An antibody Fv against a Paenibacillus post-transcriptional regulator

A tyrosine on one of the target's helices lies where the heavy and light chains of this antibody Fv meet, offering a ring to pack against and a hydroxyl to hydrogen-bond with. The target is a post-transcriptional regulator from Paenibacillus, or possibly one domain of it. All structures and binding effects here are inferred by computation, not observed.

Target sequence: MAFLPMYQRLAELWTVMQRRQLTDNEKTEMDQCLKLNAKLCWDMAYLENISLMASITADVEWQHEICQEIESLQLGQDKKPGR

Starting Fv: VH: QVQLPESGPRLVKPSETLSLTCSVSGESITSRGYIWTWIRQHPGKGLEWIGNIDFFGDTYYSPSLKTRLTISIDTSKNQFYLRLNSATAADTAVYYCARLIYDPYSILTGPTGLDVWGQGTTVTVSS VL: DIVMTQSPLSLPVTPGEPASISCRSSQSLLSGGRISNLDWYLQKPGQSPQLLIYLRSFRASGVPDRFSGSGSGTYFTLKISRVEAEDVGVYYCMQSSPYSSTFGQGTKVEIK

This is the structural model for those sequences.
């Protein structure tokens, strides 16, 4: 499993928390990483449930499009901006 | 049950800030899976999306308005707001607030999309 | 930026006859990491818009069976199997997402 830069930064910040309080900038960075992860999980769940809806319709082209986007989102970790 | 009345001044002078409030009733504005949307309609024209504020508090704006636009939320009042700086006559329109459903947990029972709209408020920008 | 183009822009209809409205996107709604849905809305005279069709083909609650939606890729269609007087108004397609949304120009449906 490849680590996202977001997961690497969360691990670093969590490790810092074991020895000292985070600075205000570090707290903001942690919140941004957690929010980005939440959005990714939400988007993935949305696509997976759209895939289920599409399977009811017999629209094979639409089902194929959704599968491609699920793969893209799973691999879209390399598109994450640093915030 | 869910209602989205818009309110604010109906007349705005050029160069001033156009400010509108959407009051959300029948549910919490912080509910997961709901995105709060502003849309406008110029006289005799079609619908134009203005922007969204999501349930994480992040905003997304139409590129044509982005430099003048602020959408914000006040969770304690269950309201979200539109501010459009430097108003011109071209901003004269009916303004709608709406709820965009983006919820994986309700998609199987439907609906998604802009399922609830306010009644609209007319704002005129003139001298 | 995704442009949604509707055709026709004006559609006079005879009651009881079918009607069809098309909507074309400038790019795929589900490519390049975009998560955009295709919806259809009706704005009846003097009213706020109302949701008709979501996710390309699913009818919103209370929408009669005579309305159907279809399409994939960049081309989408709304059909009314038998137009009724209450169906007059302006129909809009929309690509919708948390990050951006774009409406088509609208199609005005009116009785001949």
């Amino acid at each position: 499993m490849a680590f996202l830069p977001m997961y690497q930064r969360l691990a670093e910040l969590w490790t810092v928390m074991q020895r000292r309080q985070l600075t205000d900038n570090e707290k903001t960075e942690m919140d941004q990483c957690l929010k980005l992860n939440a959005k990714l999980c939400w988007d993935m769940a949305y696509l997976e449930n759209i895939s289920l809806m599409a399977s009811i319709t017999a629209d094979v082209e639409w089902q194929h499009e959704i599968c491609q986007e699920i793969e893209s989102l799973q691999l879209g970790q390399d598109k994450k901006p640093g915030r | 049950q869910v209602q989205l009345p818009e309110s604010g001044p109906r007349l705005v002078k050029p160069s001033e800030t156009l400010s509108l409030t959407c009051s959300v009733s029948g549910e919490s504005i912080t509910s997961r899976g709901y995105i709060w949307t502003w849309i406008r309609q110029h006289p005799g024209k079609g619908l134009e999306w203005i922007g969204n504020i999501d349930f994480f508090g992040d905003t997304y704006y139409s590129p044509s308005l982005k430099t003048r636009l602020t959408i914000s939320i006040d969770t304690s009042k269950n309201q979200f707001y539109l501010r459009l700086n430097s108003a011109t006559a071209a901003d004269t329109a009916v303004y709608y607030c709406a709820r965009l459903i983006y919820d994986p947990y309700s998609i199987l029972t439907g609906p998604t999309g802009l399922d609830v709209w306010g009644q609209g408020t007319t704002v005129t920008v003139s001298s | 930026d995704i442009v949604m183009t509707q055709s026709p822009l004006s559609l006079p209809v005879t009651p009881g006859e079918p009607a069809s409205i098309s909507c074309r996107s400038s790019q795929s709604l589900l490519s390049g990491g975009r998560i955009s849905n295709l919806d259809w809305y009706l704005q009846k005279p003097g009213q706020s818009p109302q949701l008709l069709i979501y996710l390309r083909s699913f009818r919103a609650s209370g929408v009669p069976d005579r309305f159907s939606g279809s399409g994939s890729g960049t081309y989408f269609t709304l059909k009314i199997s038998r137009v009724e007087a209450e169906d007059v108004g302006v129909y809009y397609c929309m690509q919708s997402s948390p990050y951006s949304s774009t409406f088509g120009q609208g199609t005005k449906v009116e009785i001949k």

Heavy-chain residues carry the prefix H:, light-chain residues L:, and target residues none. Numbering is sequential along each chain and follows no antibody scheme. The tyrosine is Tyr46, which CDR-H3 covers along with Trp42. CDR-H2 faces Lys35 and Lys39, while the light chain extends to Trp62, Glu65 and Glu69. The starting Fv is the first lead.

The first candidate carries L:N37W, in CDR-L1, and its modelled binding moves neither up nor down. L:Asn37 packs against Tyr46 and hydrogen-bonds to it. Tryptophan keeps only the packing, and H:Thr112 loses its hold on the same tyrosine. Either the hydrogen bond is worth little or the larger ring makes up for it. The lead is unchanged.

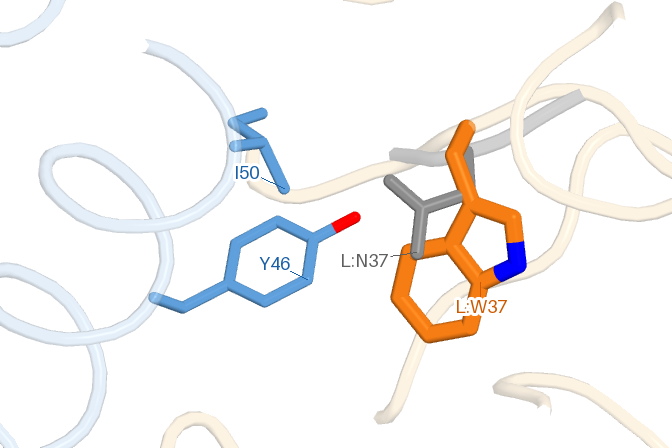
L:N37W beside Tyr46 and Ile50, with the old side chain gray, the new one orange and target residues blue. Here and below, any dashes link polar atoms that lie close in one sampled model; the text goes by what most predictions agree on, which may be fewer bonds.

When H:R32L and L:S57P are applied together, binding should strengthen. In CDR-H1, leucine packs on Trp42 as arginine did, but without a charge. In CDR-L2, a serine that only grazed Thr57 becomes a proline lying against Trp62. CDR-H3 adds packing on Asn49 and Met53, although H:Asp54 loses its salt bridge to Lys39, and H:Tyr105 and H:Thr112 ease away from Trp42 and Tyr46. Both new side chains plausibly suit a tryptophan's nonpolar face, but their shares cannot be separated. This candidate becomes the current lead.

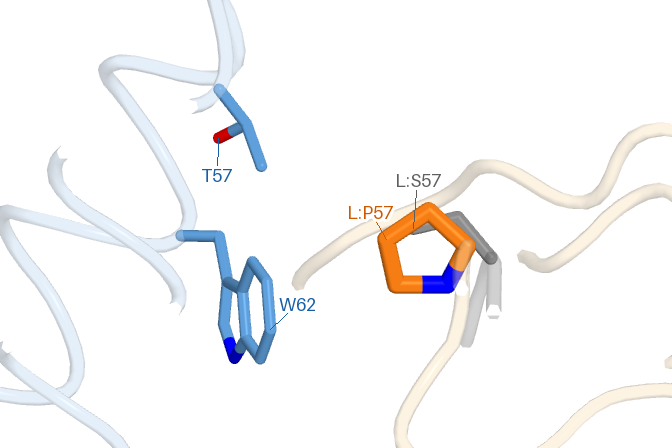
L:S57P with Thr57 and Trp62.

Once H:D103Y is made, the Fv is expected to grip more loosely than the current lead. H:Asp103, in CDR-H3, only brushes Trp42 and Tyr46, whereas tyrosine packs on both. Despite this and some gains elsewhere, H:Pro104 comes off Trp42 and Ala45, and H:Ile107 comes off Tyr46. The ring seems to win its place by displacing neighbours that fit better, and it is not kept.

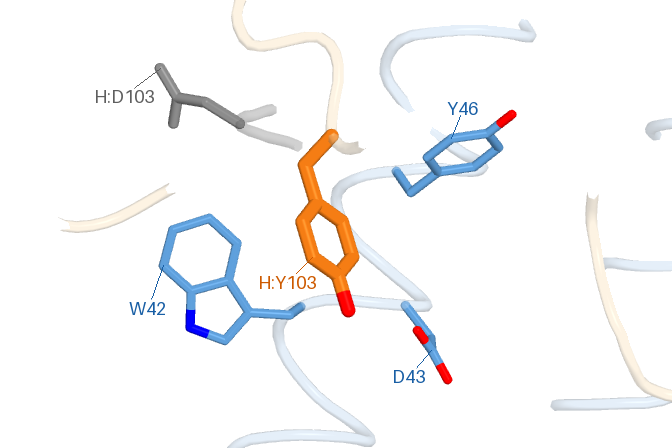
H:D103Y with Trp42, Asp43 and Tyr46.

H:T112D, also in CDR-H3, is predicted to be neutral. Threonine makes only glancing contact with Tyr46 in the current lead, while aspartate packs against it and forms a hydrogen bond. H:Leu108 picks up Leu52 as H:Ile107 gives up Met53. The new bond may merely repay the cost of taking a carboxylate out of water. Threonine stays.

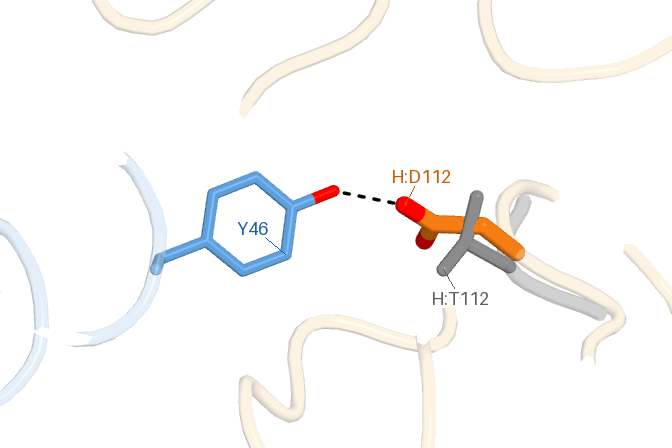
H:T112D next to Tyr46.

The combination of H:Y102N, H:I107S and L:I35Y is, by prediction, a long step backward. Asparagine retains the backbone hydrogen bond to Trp42 and packing on Tyr46, but loses the tyrosine's packing on Trp42 and its hydrogen bond to Asp43. Serine abandons nearly all that H:Ile107 covered across Tyr46, Asn49, Ile50 and Met53. In CDR-L1, the new tyrosine keeps Leu47 and trades Asp43 and Tyr46 for Ile50 and a hydrogen bond to Trp62. Thinner nonpolar cover at the centre is a likely cause, though no single swap can be blamed. All are dropped.

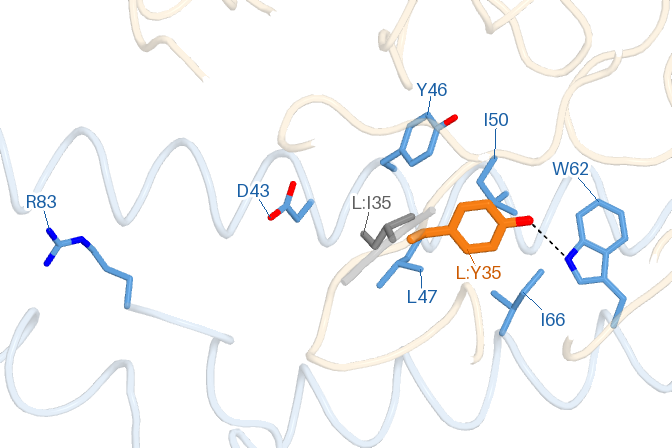
L:I35Y among Asp43, Tyr46, Leu47, Ile50, Trp62, Ile66 and Arg83.

Pairing H:D54H with L:R56A presumably leaves a binder far inferior to the current lead. H:Asp54, in CDR-H2, lies just within reach of Lys39. L:Arg56, in CDR-L2, packs on Trp62 and forms a salt bridge with Glu65, and alanine can match neither role. Removing a complementary charge at each end of the site could explain the result, but the candidate cannot be placed reliably on the target, so its contacts are unknown. It is set aside.

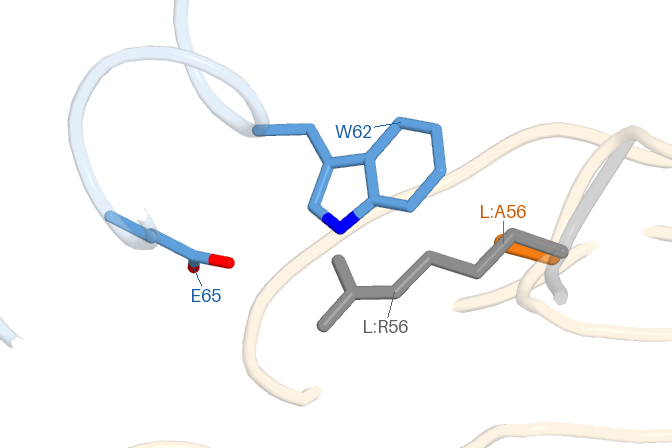
L:R56A near Trp62 and Glu65, with the variant laid onto the earlier design's pose.

After H:G33W and H:I101S, modelled binding moves downward. H:Gly33 in CDR-H1 and H:Ile101 in CDR-H3 only skim Trp42 and Tyr46 respectively, and neither replacement settles on the target. Other CDR-H3 residues find new contacts, but H:Leu32 leaves Trp42 and H:Ile107 leaves Tyr46 and Asn49. The swapped positions may matter for shaping the loops that do the packing. Neither swap is carried forward.

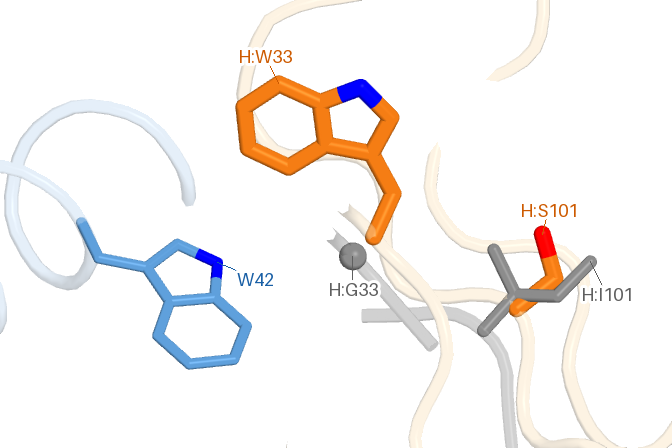
H:G33W and H:I101S, with Trp42.

With H:Y105L, L:N37D and L:Y99W applied, the interaction should grow stronger. Leucine, like the tyrosine before it, hardly meets Asn49. Aspartate preserves the hydrogen bond to Tyr46 and adds packing there, and H:Thr112 returns to that ring. In CDR-L3, tryptophan packs against Asp43 where tyrosine made a hydrogen bond. A closer fit around Tyr46 and Asp43 is a reasonable reading, though the credit belongs to the group. This candidate takes over as the current lead.

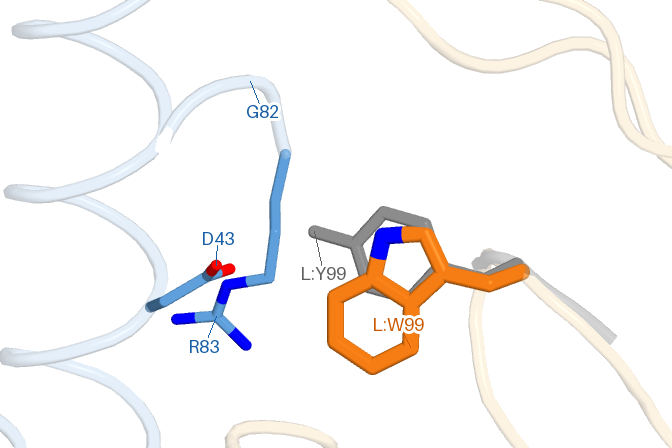
L:Y99W with Asp43, Gly82 and Arg83.

Once H:D103S, H:P104S and L:L55Y are made, the predicted grip is much looser. In the lead, H:Pro104 rests on Trp42, Ala45 and Tyr46 and makes a backbone hydrogen bond to Asn49, with H:Asp103 just touching the site. L:Leu55, in CDR-L2, packs on Ile50 and Trp62. The serines could slacken CDR-H3, and the tyrosine could crowd the leucine's niche, but no trustworthy arrangement of the complex emerges to test either idea. The lead stands.

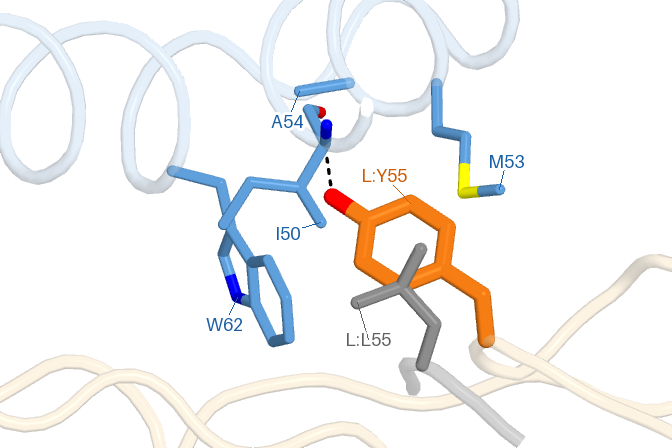
L:L55Y with Ile50, Met53, Ala54 and Trp62.

H:D103F alone is predicted to be strongly detrimental. Phenylalanine packs on Trp42 and Tyr46, which aspartate scarcely reaches. As with tyrosine here, H:Pro104 loses Trp42 and H:Ile107 loses Tyr46, and now the backbone hydrogen bond from H:Tyr102 to Trp42 goes too. The shared pattern suggests that an aromatic ring at this position disturbs the seating of CDR-H3. Aspartate is retained.

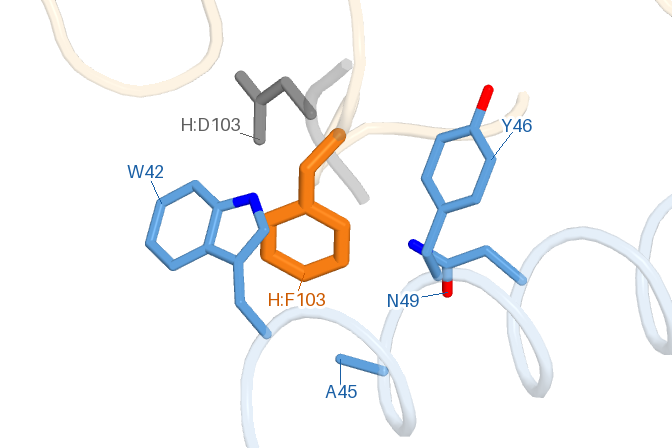
H:D103F with Trp42, Ala45, Tyr46 and Asn49.

In computed binding, H:D54G is a step backward. The aspartate's faint contact with Lys39 disappears, and H:Thr112 slips off Tyr46 while H:Asp103 closes on Trp42. These small changes explain little. Since the histidine-bearing candidate also fared worse, a negative charge near Lys39 may help even without a steady salt bridge, or the aspartate may support the shape of CDR-H2. The swap is discarded.

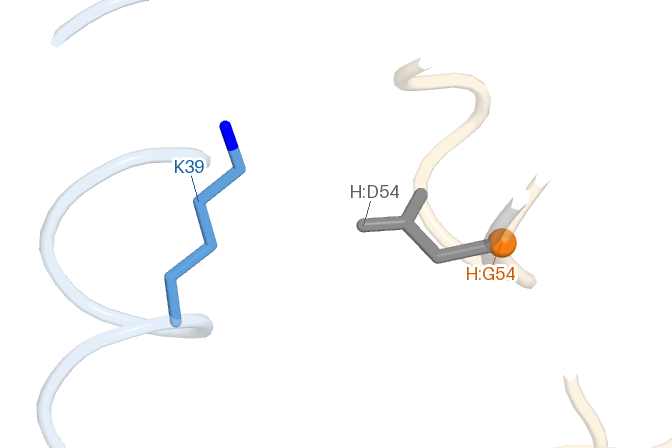
H:D54G near Lys39.

H:Y34R, in CDR-H1, presumably makes the binder superior to the current lead. Neither tyrosine nor arginine holds a lasting contact with the target, so the contacts do not account for the gain. An indirect effect on the neighbouring loops is possible but unproven. This candidate becomes the current lead.

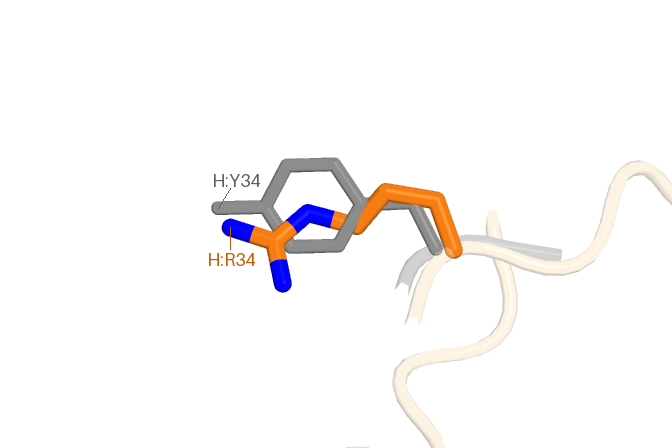
H:Y34R, with no target residue close enough to be drawn.

After H:D58E, in CDR-H2, modelled binding stays about level. Glutamate keeps the aspartate's salt bridges to Lys35 and Lys39 and adds packing on Lys35, while H:Tyr60 loses its hydrogen bond to Lys39. The flexible lysines appear to accommodate either length of acidic side chain. The lead keeps its aspartate.

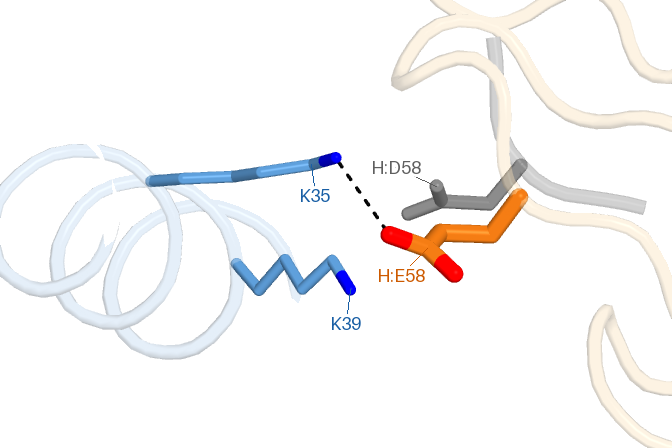
H:D58E with Lys35 and Lys39.

When H:L108T is applied, binding should persist essentially unchanged. This CDR-H3 leucine packs on Asn49 and Met53, and the smaller threonine holds only Met53. The packing on Asn49 therefore seems dispensable, perhaps because H:Ile107 also covers it. Leucine remains.

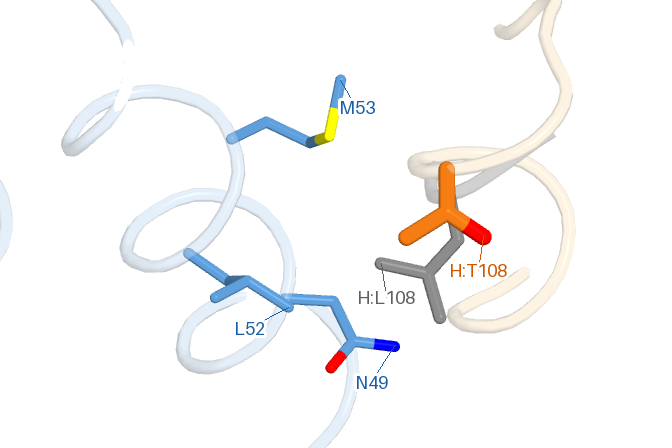
H:L108T with Asn49, Leu52 and Met53.

Once H:F56Y, H:D58P and H:I101Y are made, the Fv is expected to hold on far more loosely. H:Tyr56 stays on Lys35 and Lys39 but misses Ala38, which phenylalanine covered. Proline removes the salt bridges to both lysines, and H:Tyr101 loses the isoleucine's light touch on Tyr46. The Fv shifts on the target: H:Phe55 moves from Trp42 to Lys35, and H:Asp54 pairs with Lys39 as H:Tyr60 releases it. Losing the acid at H:58 is a plausible cause, but it is not isolated here. These swaps are rejected.

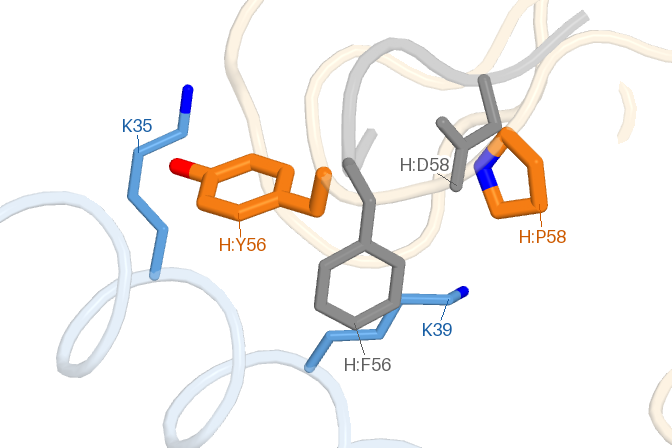
H:F56Y and H:D58P with Lys35 and Lys39, the old binder laid onto the new pose.

The best design overall is the lead that carries H:R32L, H:Y34R, H:Y105L, L:N37D, L:S57P and L:Y99W. Its predicted binding is far better than that of the starting Fv, with moderate confidence in the modelled interface.

Final Fv: VH: QVQLPESGPRLVKPSETLSLTCSVSGESITSLGRIWTWIRQHPGKGLEWIGNIDFFGDTYYSPSLKTRLTISIDTSKNQFYLRLNSATAADTAVYYCARLIYDPLSILTGPTGLDVWGQGTTVTVSS VL: DIVMTQSPLSLPVTPGEPASISCRSSQSLLSGGRISDLDWYLQKPGQSPQLLIYLRPFRASGVPDRFSGSGSGTYFTLKISRVEAEDVGVYYCMQSSPWSSTFGQGTKVEIK

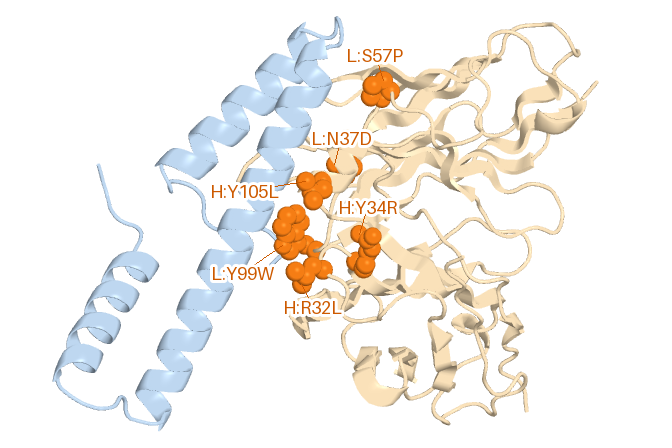
The whole final complex, with the target pale blue, the binder pale orange and side chains that differ from the start as orange spheres.

The predictions favor a binder that covers the target's exposed rings with closely fitted, largely nonpolar side chains. At the centre, H:Tyr102, H:Pro104, H:Ile107 and L:Ile35 span Trp42 to Met53, flanked by H:Leu32 and H:Phe55 on Trp42. The best design also sets a small hydrogen-bonding residue against Tyr46 at L:37 and an aromatic one against Asp43 at L:99. CDR-L2 surrounds Trp62 with leucine, arginine, proline and phenylalanine.

At the edges, the predictions favor complementary charge: either acid at H:58 for Lys35 and Lys39, aspartate nearby at H:54, and L:Arg56 for Glu65. Arginine is preferred to tyrosine at H:34 for reasons unknown, and there is some latitude at H:108, H:112 and L:37. They disfavor aromatic rings at H:103, glycine at H:54, and combinations that strip the central packing or remove the salt bridges. A new contact is a poor bargain on this target when it pushes CDR-H3 off Trp42 and Tyr46.